The starting design was a 120-residue nanobody (VHH) that sat with all three of its CDR loops against the target, a DUF2958 domain-containing protein from Bacteroidota. All structures and binding outcomes described here were predicted computationally, and none was measured in an experiment.

Target sequence: MKLFTKEIEKKAQAQFPKGNGLESQVVVAKFFNPTGAGTWYLMNQDPEDTDYCWGLCHIFEWEMGSFSKSELENFKGRMGLSIERDLHFQEVSAKELWDSLIKV

Starting nanobody: EVQLVESGGGLVQPGGSLRLSCAASGFTFSNRLMSWVRQAPGKGLEWIGRIGALGFAKYNPSLKSLVTISRDNSKNTLYLQMNSLRAEDTATYYCATESYSSERGRLTYWGQGTTVTVSS

Folding the sequences together gives this model.
Amino acid sequence: MKLFTKEIEKKAQAQFPKGNGLESQVVVAKFFNPTGAGTWYLMNQDPEDTDYCWGLCHIFEWEMGSFSKSELENFKGRMGLSIERDLHFQEVSAKELWDSLIKV
Amino acid sequence: EVQLVESGGGLVQPGGSLRLSCAASGFTFSNRLMSWVRQAPGKGLEWIGRIGALGFAKYNPSLKSLVTISRDNSKNTLYLQMNSLRAEDTATYYCATESYSSERGRLTYWGQGTTVTVSS
């Protein structure tokens, strides 16, 4: 399964210079570990170093943070299963997503 | 408050090995992409590599054969193993967070550094 399609990367890279504020970002993809902990909501990606990604991350707790494209692409979990992209995920503002996941 | 403290530097002979440590506090270490950077005397900063929360590291290609980055999330500690050291590896070594800030760029918080001297 391809995690970072050309369209996803184009959107994420265009958002990088806008800064990491919730009101300036749209979440363009959701990745998850089907065999364990880990969910990553992609907001932006550095066009000068496409391995560098930023978004909302959950391994033990939800936190805004950085993550690595190559780490997600190369990870093998239990039963040798890889990280997957949620194919039903629809783009949503970062603010709206944060409010729905963190704010109760 | 984010704090990063490097240790393990010192004098080592050419061909030797050294493991540096970076103790982290003030943030969720286990969720954070972390980097090692070095600065040789009179030179600019050189990125060594980064390691993600899942333990996968990406390296500067020129240094890939010399270094290994690892982390122990239970101890909030980042490591840099260096082997086959050469005089040109003499530098101050820093750990840093890979977190974007409009003020500070991608490497937002840095440790004080630990000095490695490779000399006969």

Residues are numbered sequentially along each chain, not by an antibody scheme. In CDR1, T28, N31 and R32 addressed the target's acidic E61 and E63, while L33 rested on target S66 and F67. In CDR2, the backbone of residues 53 to 56 hydrogen-bonded to target E71, L54 lay against target W40 and F75, and R50 and K58 faced target D49 and D51. In CDR3, Y100 met target N20 and W54, and R106 formed salt bridges with target D46 and D49.

## Candidate 1: R32→N

The binder bearing R32→N was predicted to hold the target better than the starting design. This CDR1 position gave up a salt bridge with target E63 for hydrogen bonds to the side chain and backbone of target S66. The backbone of binder L33 also bonded to S66, and binder A53 settled against target I59, although T28 lost its bond to target E61. The shorter side chain probably let the loop lie more closely along the target strand. This candidate became the baseline, the best design so far and the one to which further changes were made.

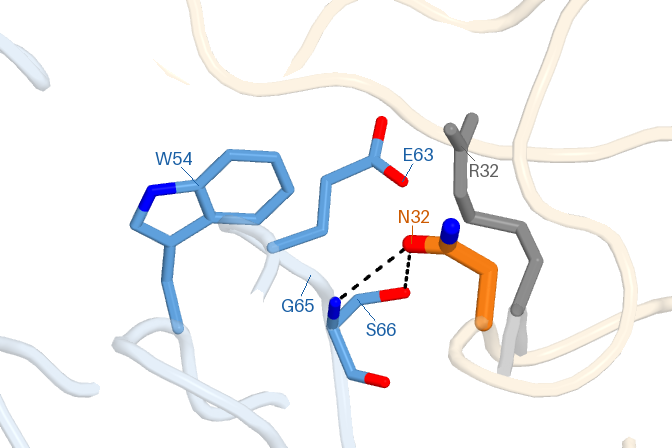
R32→N beside target W54, E63, G65 and S66, with the old side chain in gray, the new one in orange and target residues in blue. These views use one predicted model apiece and draw its polar contacts as dashes; a bond that most other predictions lack is treated as absent in the text.

## Candidate 2: R50→K + G55→F

Carrying R50→K + G55→F, the nanobody was probably a weaker binder than the baseline. In CDR2, R50 had bridged target D49 and D51, whereas lysine reached only D51. F55 kept the backbone bond to target E71, but its ring found no partner. Either the narrower reach of lysine or the loss of glycine's flexibility could have been responsible, and neither change was kept.

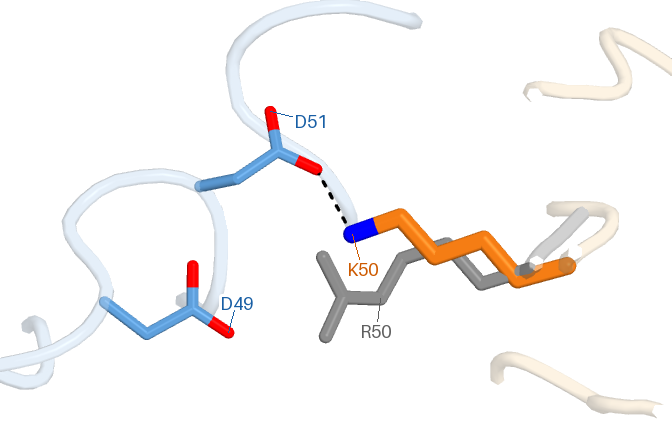
R50→K beside target D49 and D51.

## Candidate 3: R106→K

With R106→K, modelled binding dropped. The CDR3 arginine had lain against target F16 and Y52 while pairing with D46 and D49, but lysine made no lasting contact. Positive charge alone was apparently insufficient at this acidic and aromatic patch, and R106 was retained.

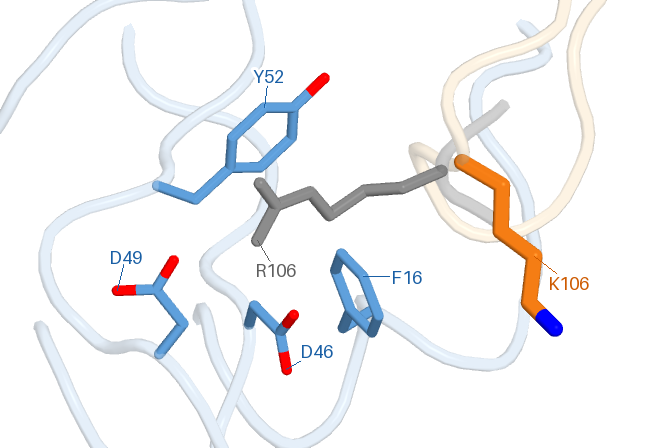
R106→K with target F16, D46, D49 and Y52.

## Candidate 4: S102→Q

S102→Q gave a complex predicted to be looser than the baseline. Both serine and glutamine at this CDR3 position only grazed the target loop around G19 and N20. Binder S99 gained a backbone bond to target Y52, and binder A53 drew away from target I59. These shifts did not clearly explain the result, and the change was dropped.

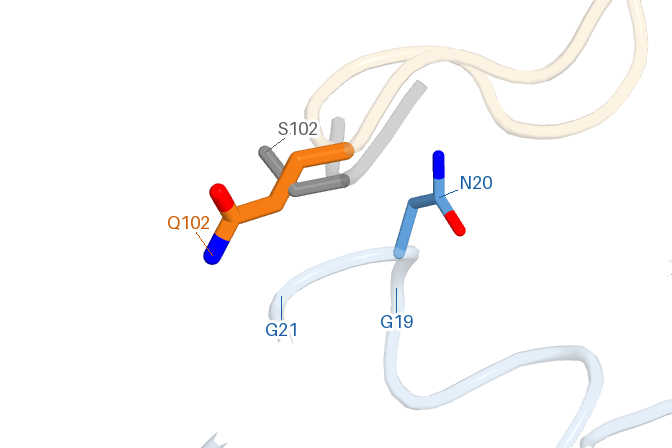
S102→Q near target G19, N20 and G21.

## Candidate 5: L33→S

Following L33→S, the complex was computed to be far less stable, and the binder could not be placed reliably. The CDR1 leucine had covered target Y52, S66, F67 and S68. Serine is probably too small and polar to replace that packing, so the baseline kept L33.

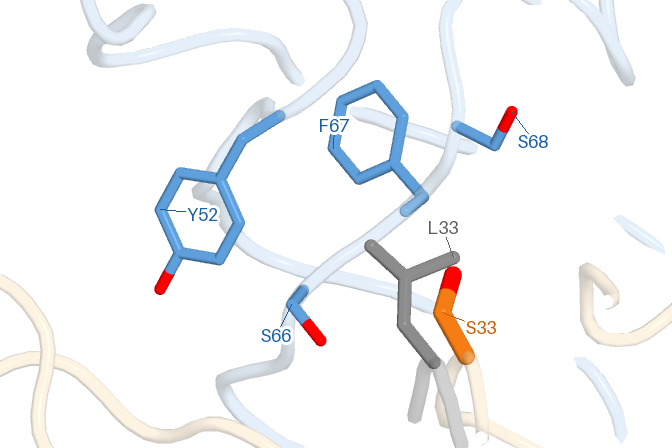
L33→S with target Y52, S66, F67 and S68.

## Candidate 6: G52→Y + F56→Y

The binder bearing G52→Y + F56→Y was predicted to hold the target far worse than the baseline. In CDR2, G52 had only skimmed target E71, while F56 lay against target S70, E71 and N74. No dependable arrangement emerged for the new sequence. A ring in place of glycine might have crowded the loop, but the added hydroxyl at position 56 could not be excluded as a cause. Both changes were discarded.

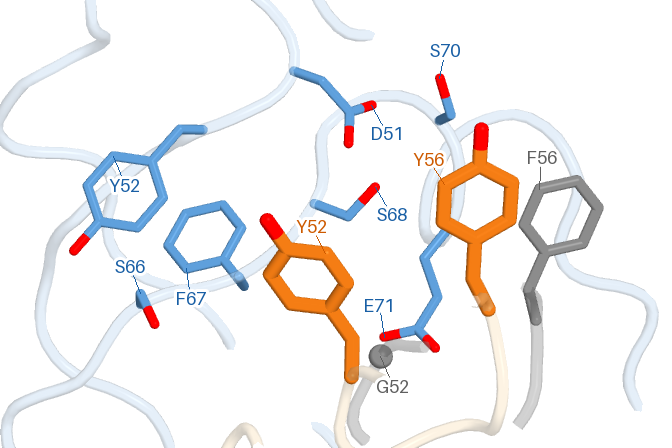
G52→Y + F56→Y with target D51, Y52, S66 to S68, S70 and E71.

## Candidate 7: A53→N + S99→G

Carrying A53→N + S99→G, the nanobody was expected to be a stronger binder than the baseline. In CDR2, N53 preserved alanine's contacts with target I59 and E71 and added hydrogen bonds to target W40 and the S66 backbone, as suits an amide that can both accept and donate. In CDR3, G99 made a backbone bond to target Y52, which serine had hardly reached. Binder T28 and S30 engaged target E61 and I59, respectively, while N32 lost its bond to the target S66 backbone. The share owed to each change was unresolved, and both entered the baseline.

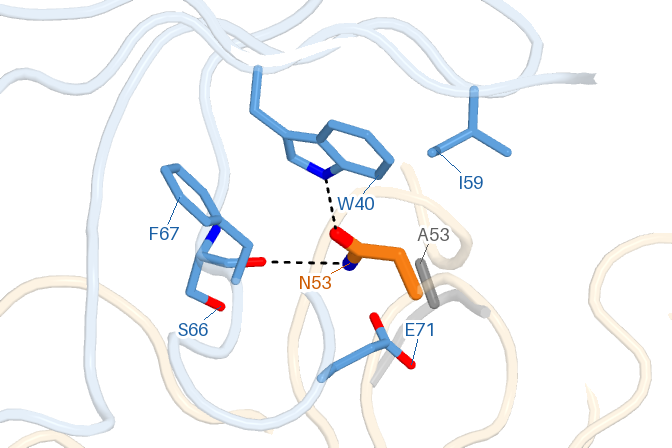
A53→N among target W40, I59, S66, F67 and E71.

## Candidate 8: R106→K

When R106→K was tried on this new baseline, predicted binding fell. Here lysine kept the salt bridges to target D46 and D49 and the contact with Y52, losing only the packing against D49. The contacts therefore explained little, although arginine's flat, broad guanidinium may fit this surface better than a compact amine. R106 stayed.

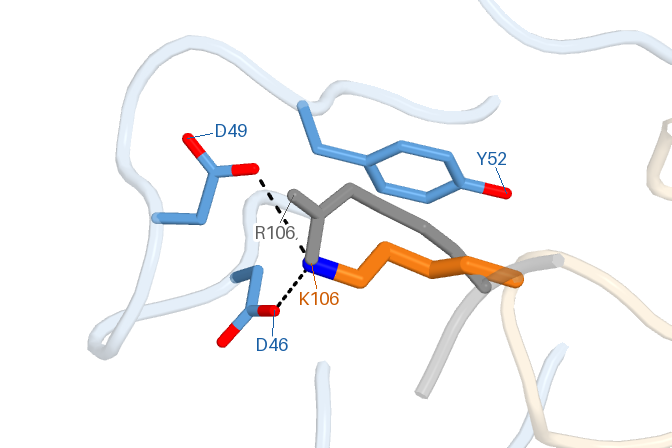
R106→K beside target D46, D49 and Y52.

## Candidate 9: N32→D + Y100→R

N32→D + Y100→R gave a far looser modelled complex. In CDR3, R100 paired with target E63, abandoning the surface at target N20 and W54 that tyrosine had covered. D32, like the asparagine before it, lay at the margin of contact, but it brought negative charge toward an acidic region. Lost aromatic packing, repulsion or both may have outweighed the new salt bridge, and the pair was rejected.

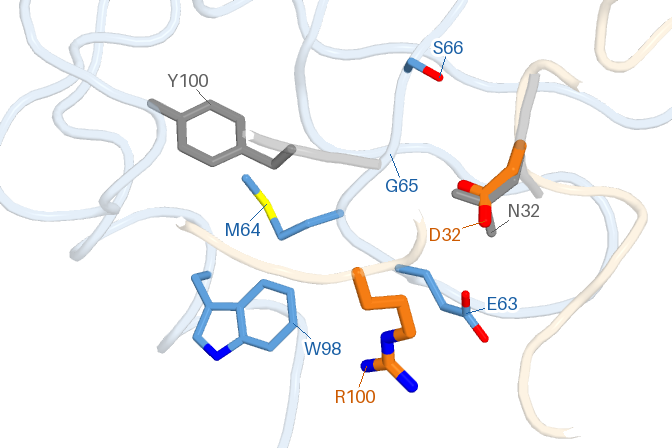
N32→D + Y100→R near target E63 to S66 and W98, with the old binder laid onto the new pose.

## Candidate 10: N53→Y

Following N53→Y, the complex was predicted to be far less stable. Tyrosine lay against target I59 and F60 and kept the backbone bond to E71, but the hydrogen bonds to target W40 and S66 disappeared. The ring seemed a poor substitute for these polar contacts, and the baseline was unchanged.

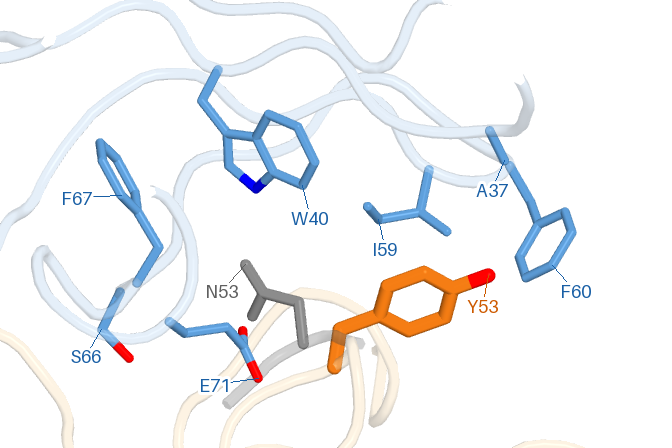
N53→Y among target A37, W40, I59, F60, S66, F67 and E71.

## Candidate 11: N31→Y

The binder bearing N31→Y was computed to hold the target far worse. The CDR1 asparagine had bonded to the target backbone at C57, E61 and E63. Tyrosine bonded at I59, F60 and E61 instead and added packing, while binder T28 and S30 lost their hold on target E61 and I59. The larger side chain probably disturbed the close fit of its neighbours, and N31 was kept.

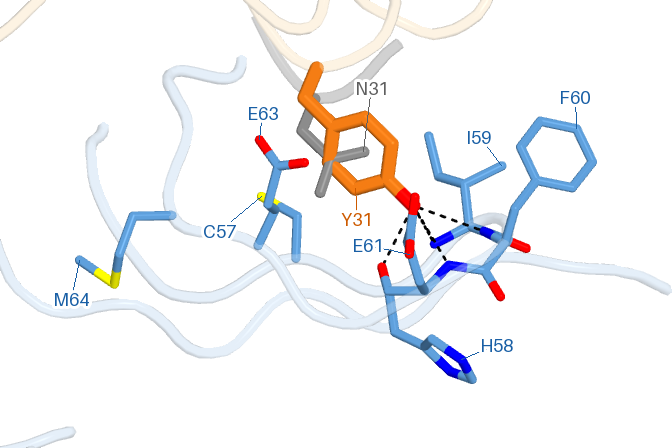
N31→Y with target C57 to E61, E63 and M64.

## Candidate 12: N53→G

Carrying N53→G, the nanobody was predicted to be a far weaker binder. Without a side chain, the position retained only its backbone bond to target E71 and no longer touched target W40, I59 or S66. Binder S30 and the framework residue N73 also parted from target I59 and F60. An unfilled site and a more mobile loop were plausible causes, and the change was set aside.

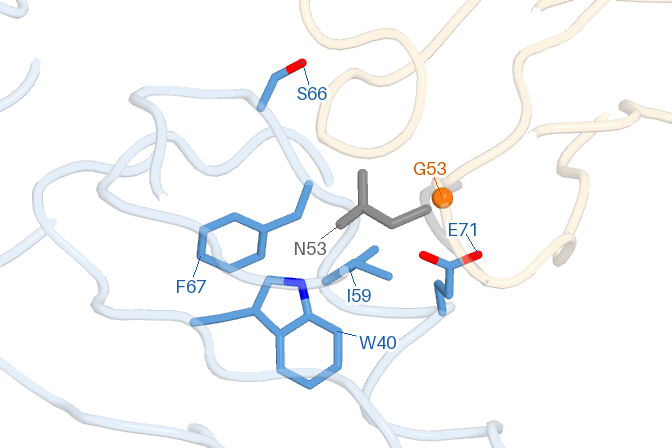
N53→G with target W40, I59, S66, F67 and E71.

## Candidate 13: N32→R + G52→K

With N32→R + G52→K, modelled binding dropped steeply, and no credible placement remained. Both original residues had touched the target only lightly, N32 near target S66 and G52 near target E71. Despite the acidic surroundings, there may have been too little room for long basic side chains. The effects could not be separated, and neither change was adopted.

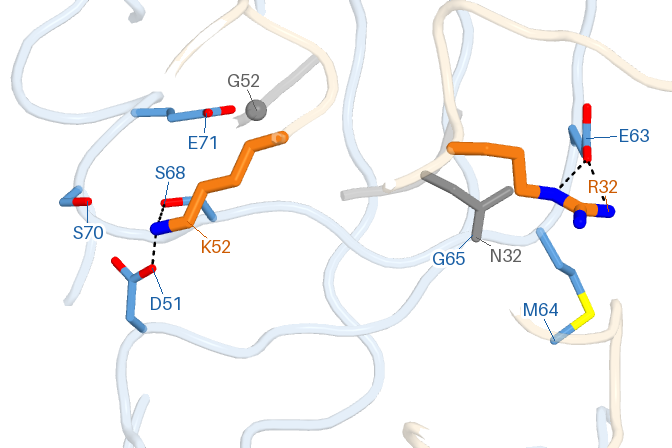
N32→R + G52→K near target D51, E63 to G65, S68, S70 and E71.

## Candidate 14: L33→S

L33→S, now made alongside N53 and G99, gave a complex predicted to be far looser than the baseline. Once more the binder had no well-defined position without leucine against target Y52 and S66 to S68. The hydrogen bonds gained elsewhere apparently could not compensate for this packing, so L33 remained.

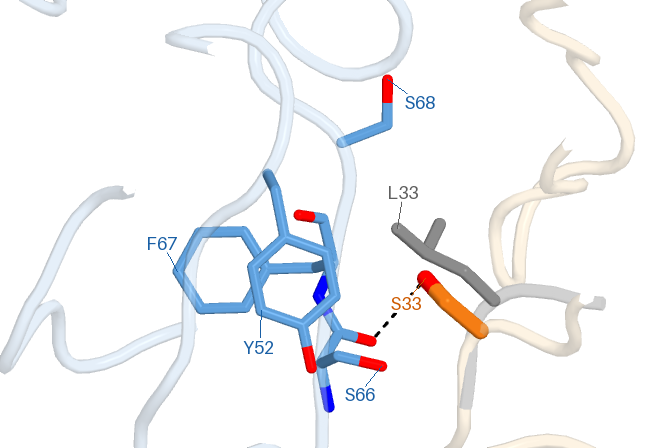
L33→S beside target Y52 and S66 to S68.

## Candidate 15: N53→M

Following N53→M, the computed complex was far less stable. Methionine nestled against target W40, C57, I59 and F67, but lacked asparagine's hydrogen bonds to W40 and the S66 backbone. Binder T28 and S30 also lost contact with target E61 and I59. Although much of this site is nonpolar, filling it seemed inadequate without partners for its polar groups, and the change was dropped.

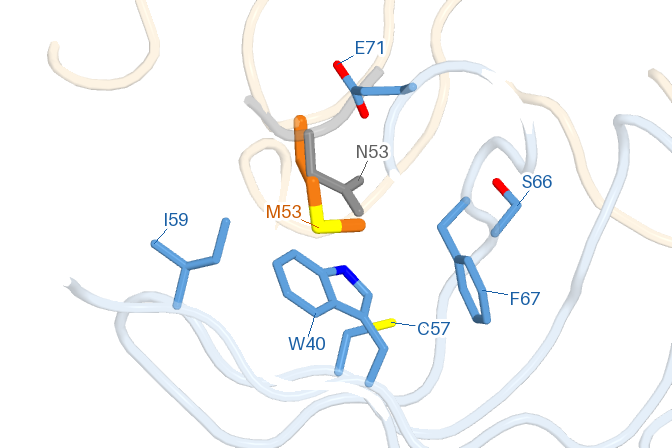
N53→M among target W40, C57, I59, S66, F67 and E71.

## Candidate 16: N53→E

The binder bearing N53→E was expected to hold the target far worse than the baseline. Glutamate kept the hydrogen bond to target W40 and the contact with I59, but lost the bond to the S66 backbone and placed its charge close to target E71. Repulsion, together with a carboxylate's inability to donate a hydrogen bond, probably outweighed new bonds from binder N32, L33 and Y100. N53 was retained.

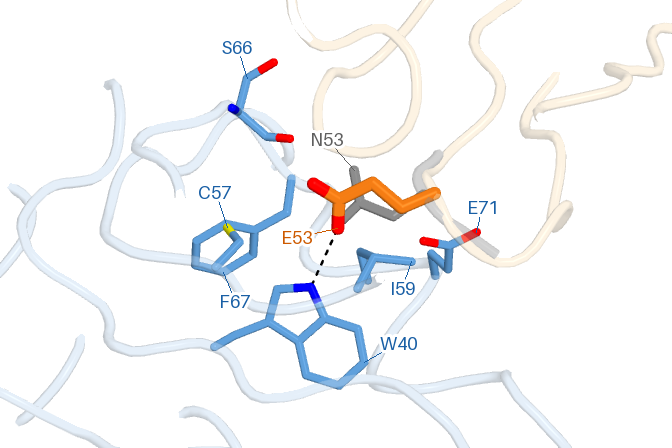
N53→E with target W40, C57, I59, S66, F67 and E71.

## Candidate 17: G52→A

Carrying G52→A, the nanobody was predicted to be a stronger binder. Alanine rested against target E71, which glycine had scarcely reached, and the adjacent N53 gained contact with target F67, although binder R106 no longer lay against target D49. A methyl group may have filled a small gap and steadied CDR2 without crowding it. The change was carried forward.

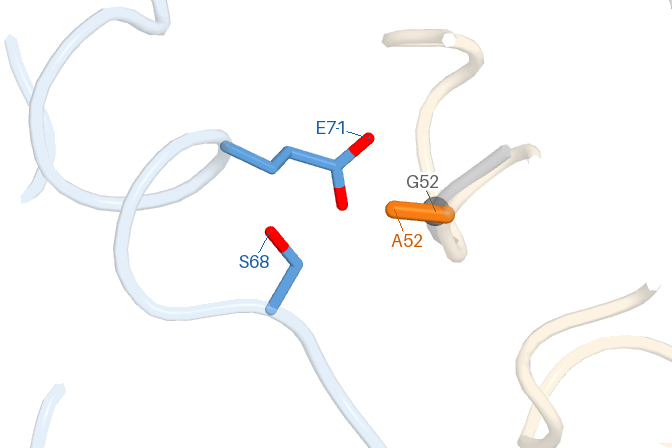
G52→A beside target S68 and E71.

## Candidate 18: L54→N + R106→D

With L54→N + R106→D, predicted binding fell sharply, and the binder's position became uncertain. L54 had supplied a hydrophobic surface for target W40 and F75, while R106 had paired with target D46 and leaned on target Y52. A polar residue against the aromatic rings and an acid facing an acid were each plausible liabilities, but neither was tested alone. Both were discarded.

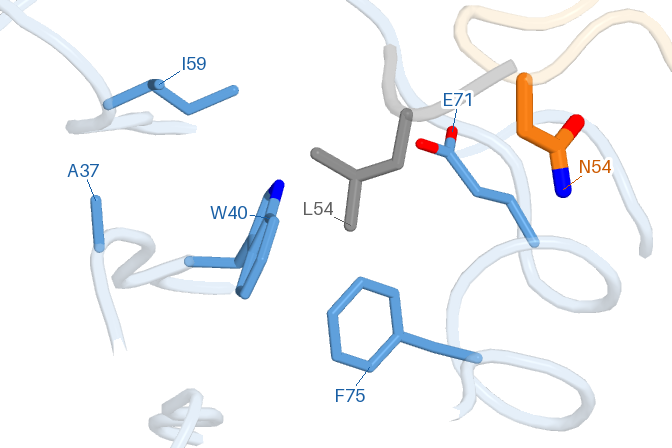
L54→N among target A37, W40, I59, E71 and F75.

## The resulting design and the target's preferences

The best design overall was candidate 17, which carried R32→N + G52→A + A53→N + S99→G and was predicted to bind far better than the starting design, with a confidently modelled interface.

Final nanobody: EVQLVESGGGLVQPGGSLRLSCAASGFTFSNNLMSWVRQAPGKGLEWIGRIANLGFAKYNPSLKSLVTISRDNSKNTLYLQMNSLRAEDTATYYCATEGYSSERGRLTYWGQGTTVTVSS

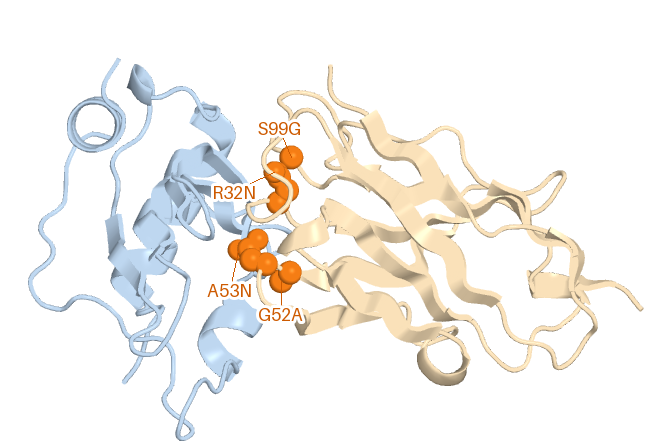
The whole final complex, with the target in pale blue, the binder in pale orange and the side chains that differ from the start as orange spheres.

The predictions favored a binder whose CDR1 lay closely along the target strands, with compact asparagines at positions 31 and 32 and a hydrophobic leucine at 33 over target Y52 and S66 to S68. In CDR2, they favored a backbone that gripped target E71, a small alanine at 52 and, most clearly, asparagine at 53, whose neutral amide bonded to both target W40 and the S66 backbone. In CDR3, arginine was preferred to lysine at 106, beside target D46 and Y52. The best design also used R50 against target D49 and D51, nonpolar L54 and F56 around target F75, glycine at 99 and aromatic Y100 on target W54, although these positions were varied only in pairs.

The predictions disfavored serine at 33, a bulky ring at 31, and an absent, aromatic, hydrophobic or acidic side chain in place of N53. With less certainty about the individual causes, they also disfavored combinations that put a large residue at 52 or an acid at 32 or 106. Overall, they favored side chains matched to their sites in size and hydrogen bonding over added bulk or charge.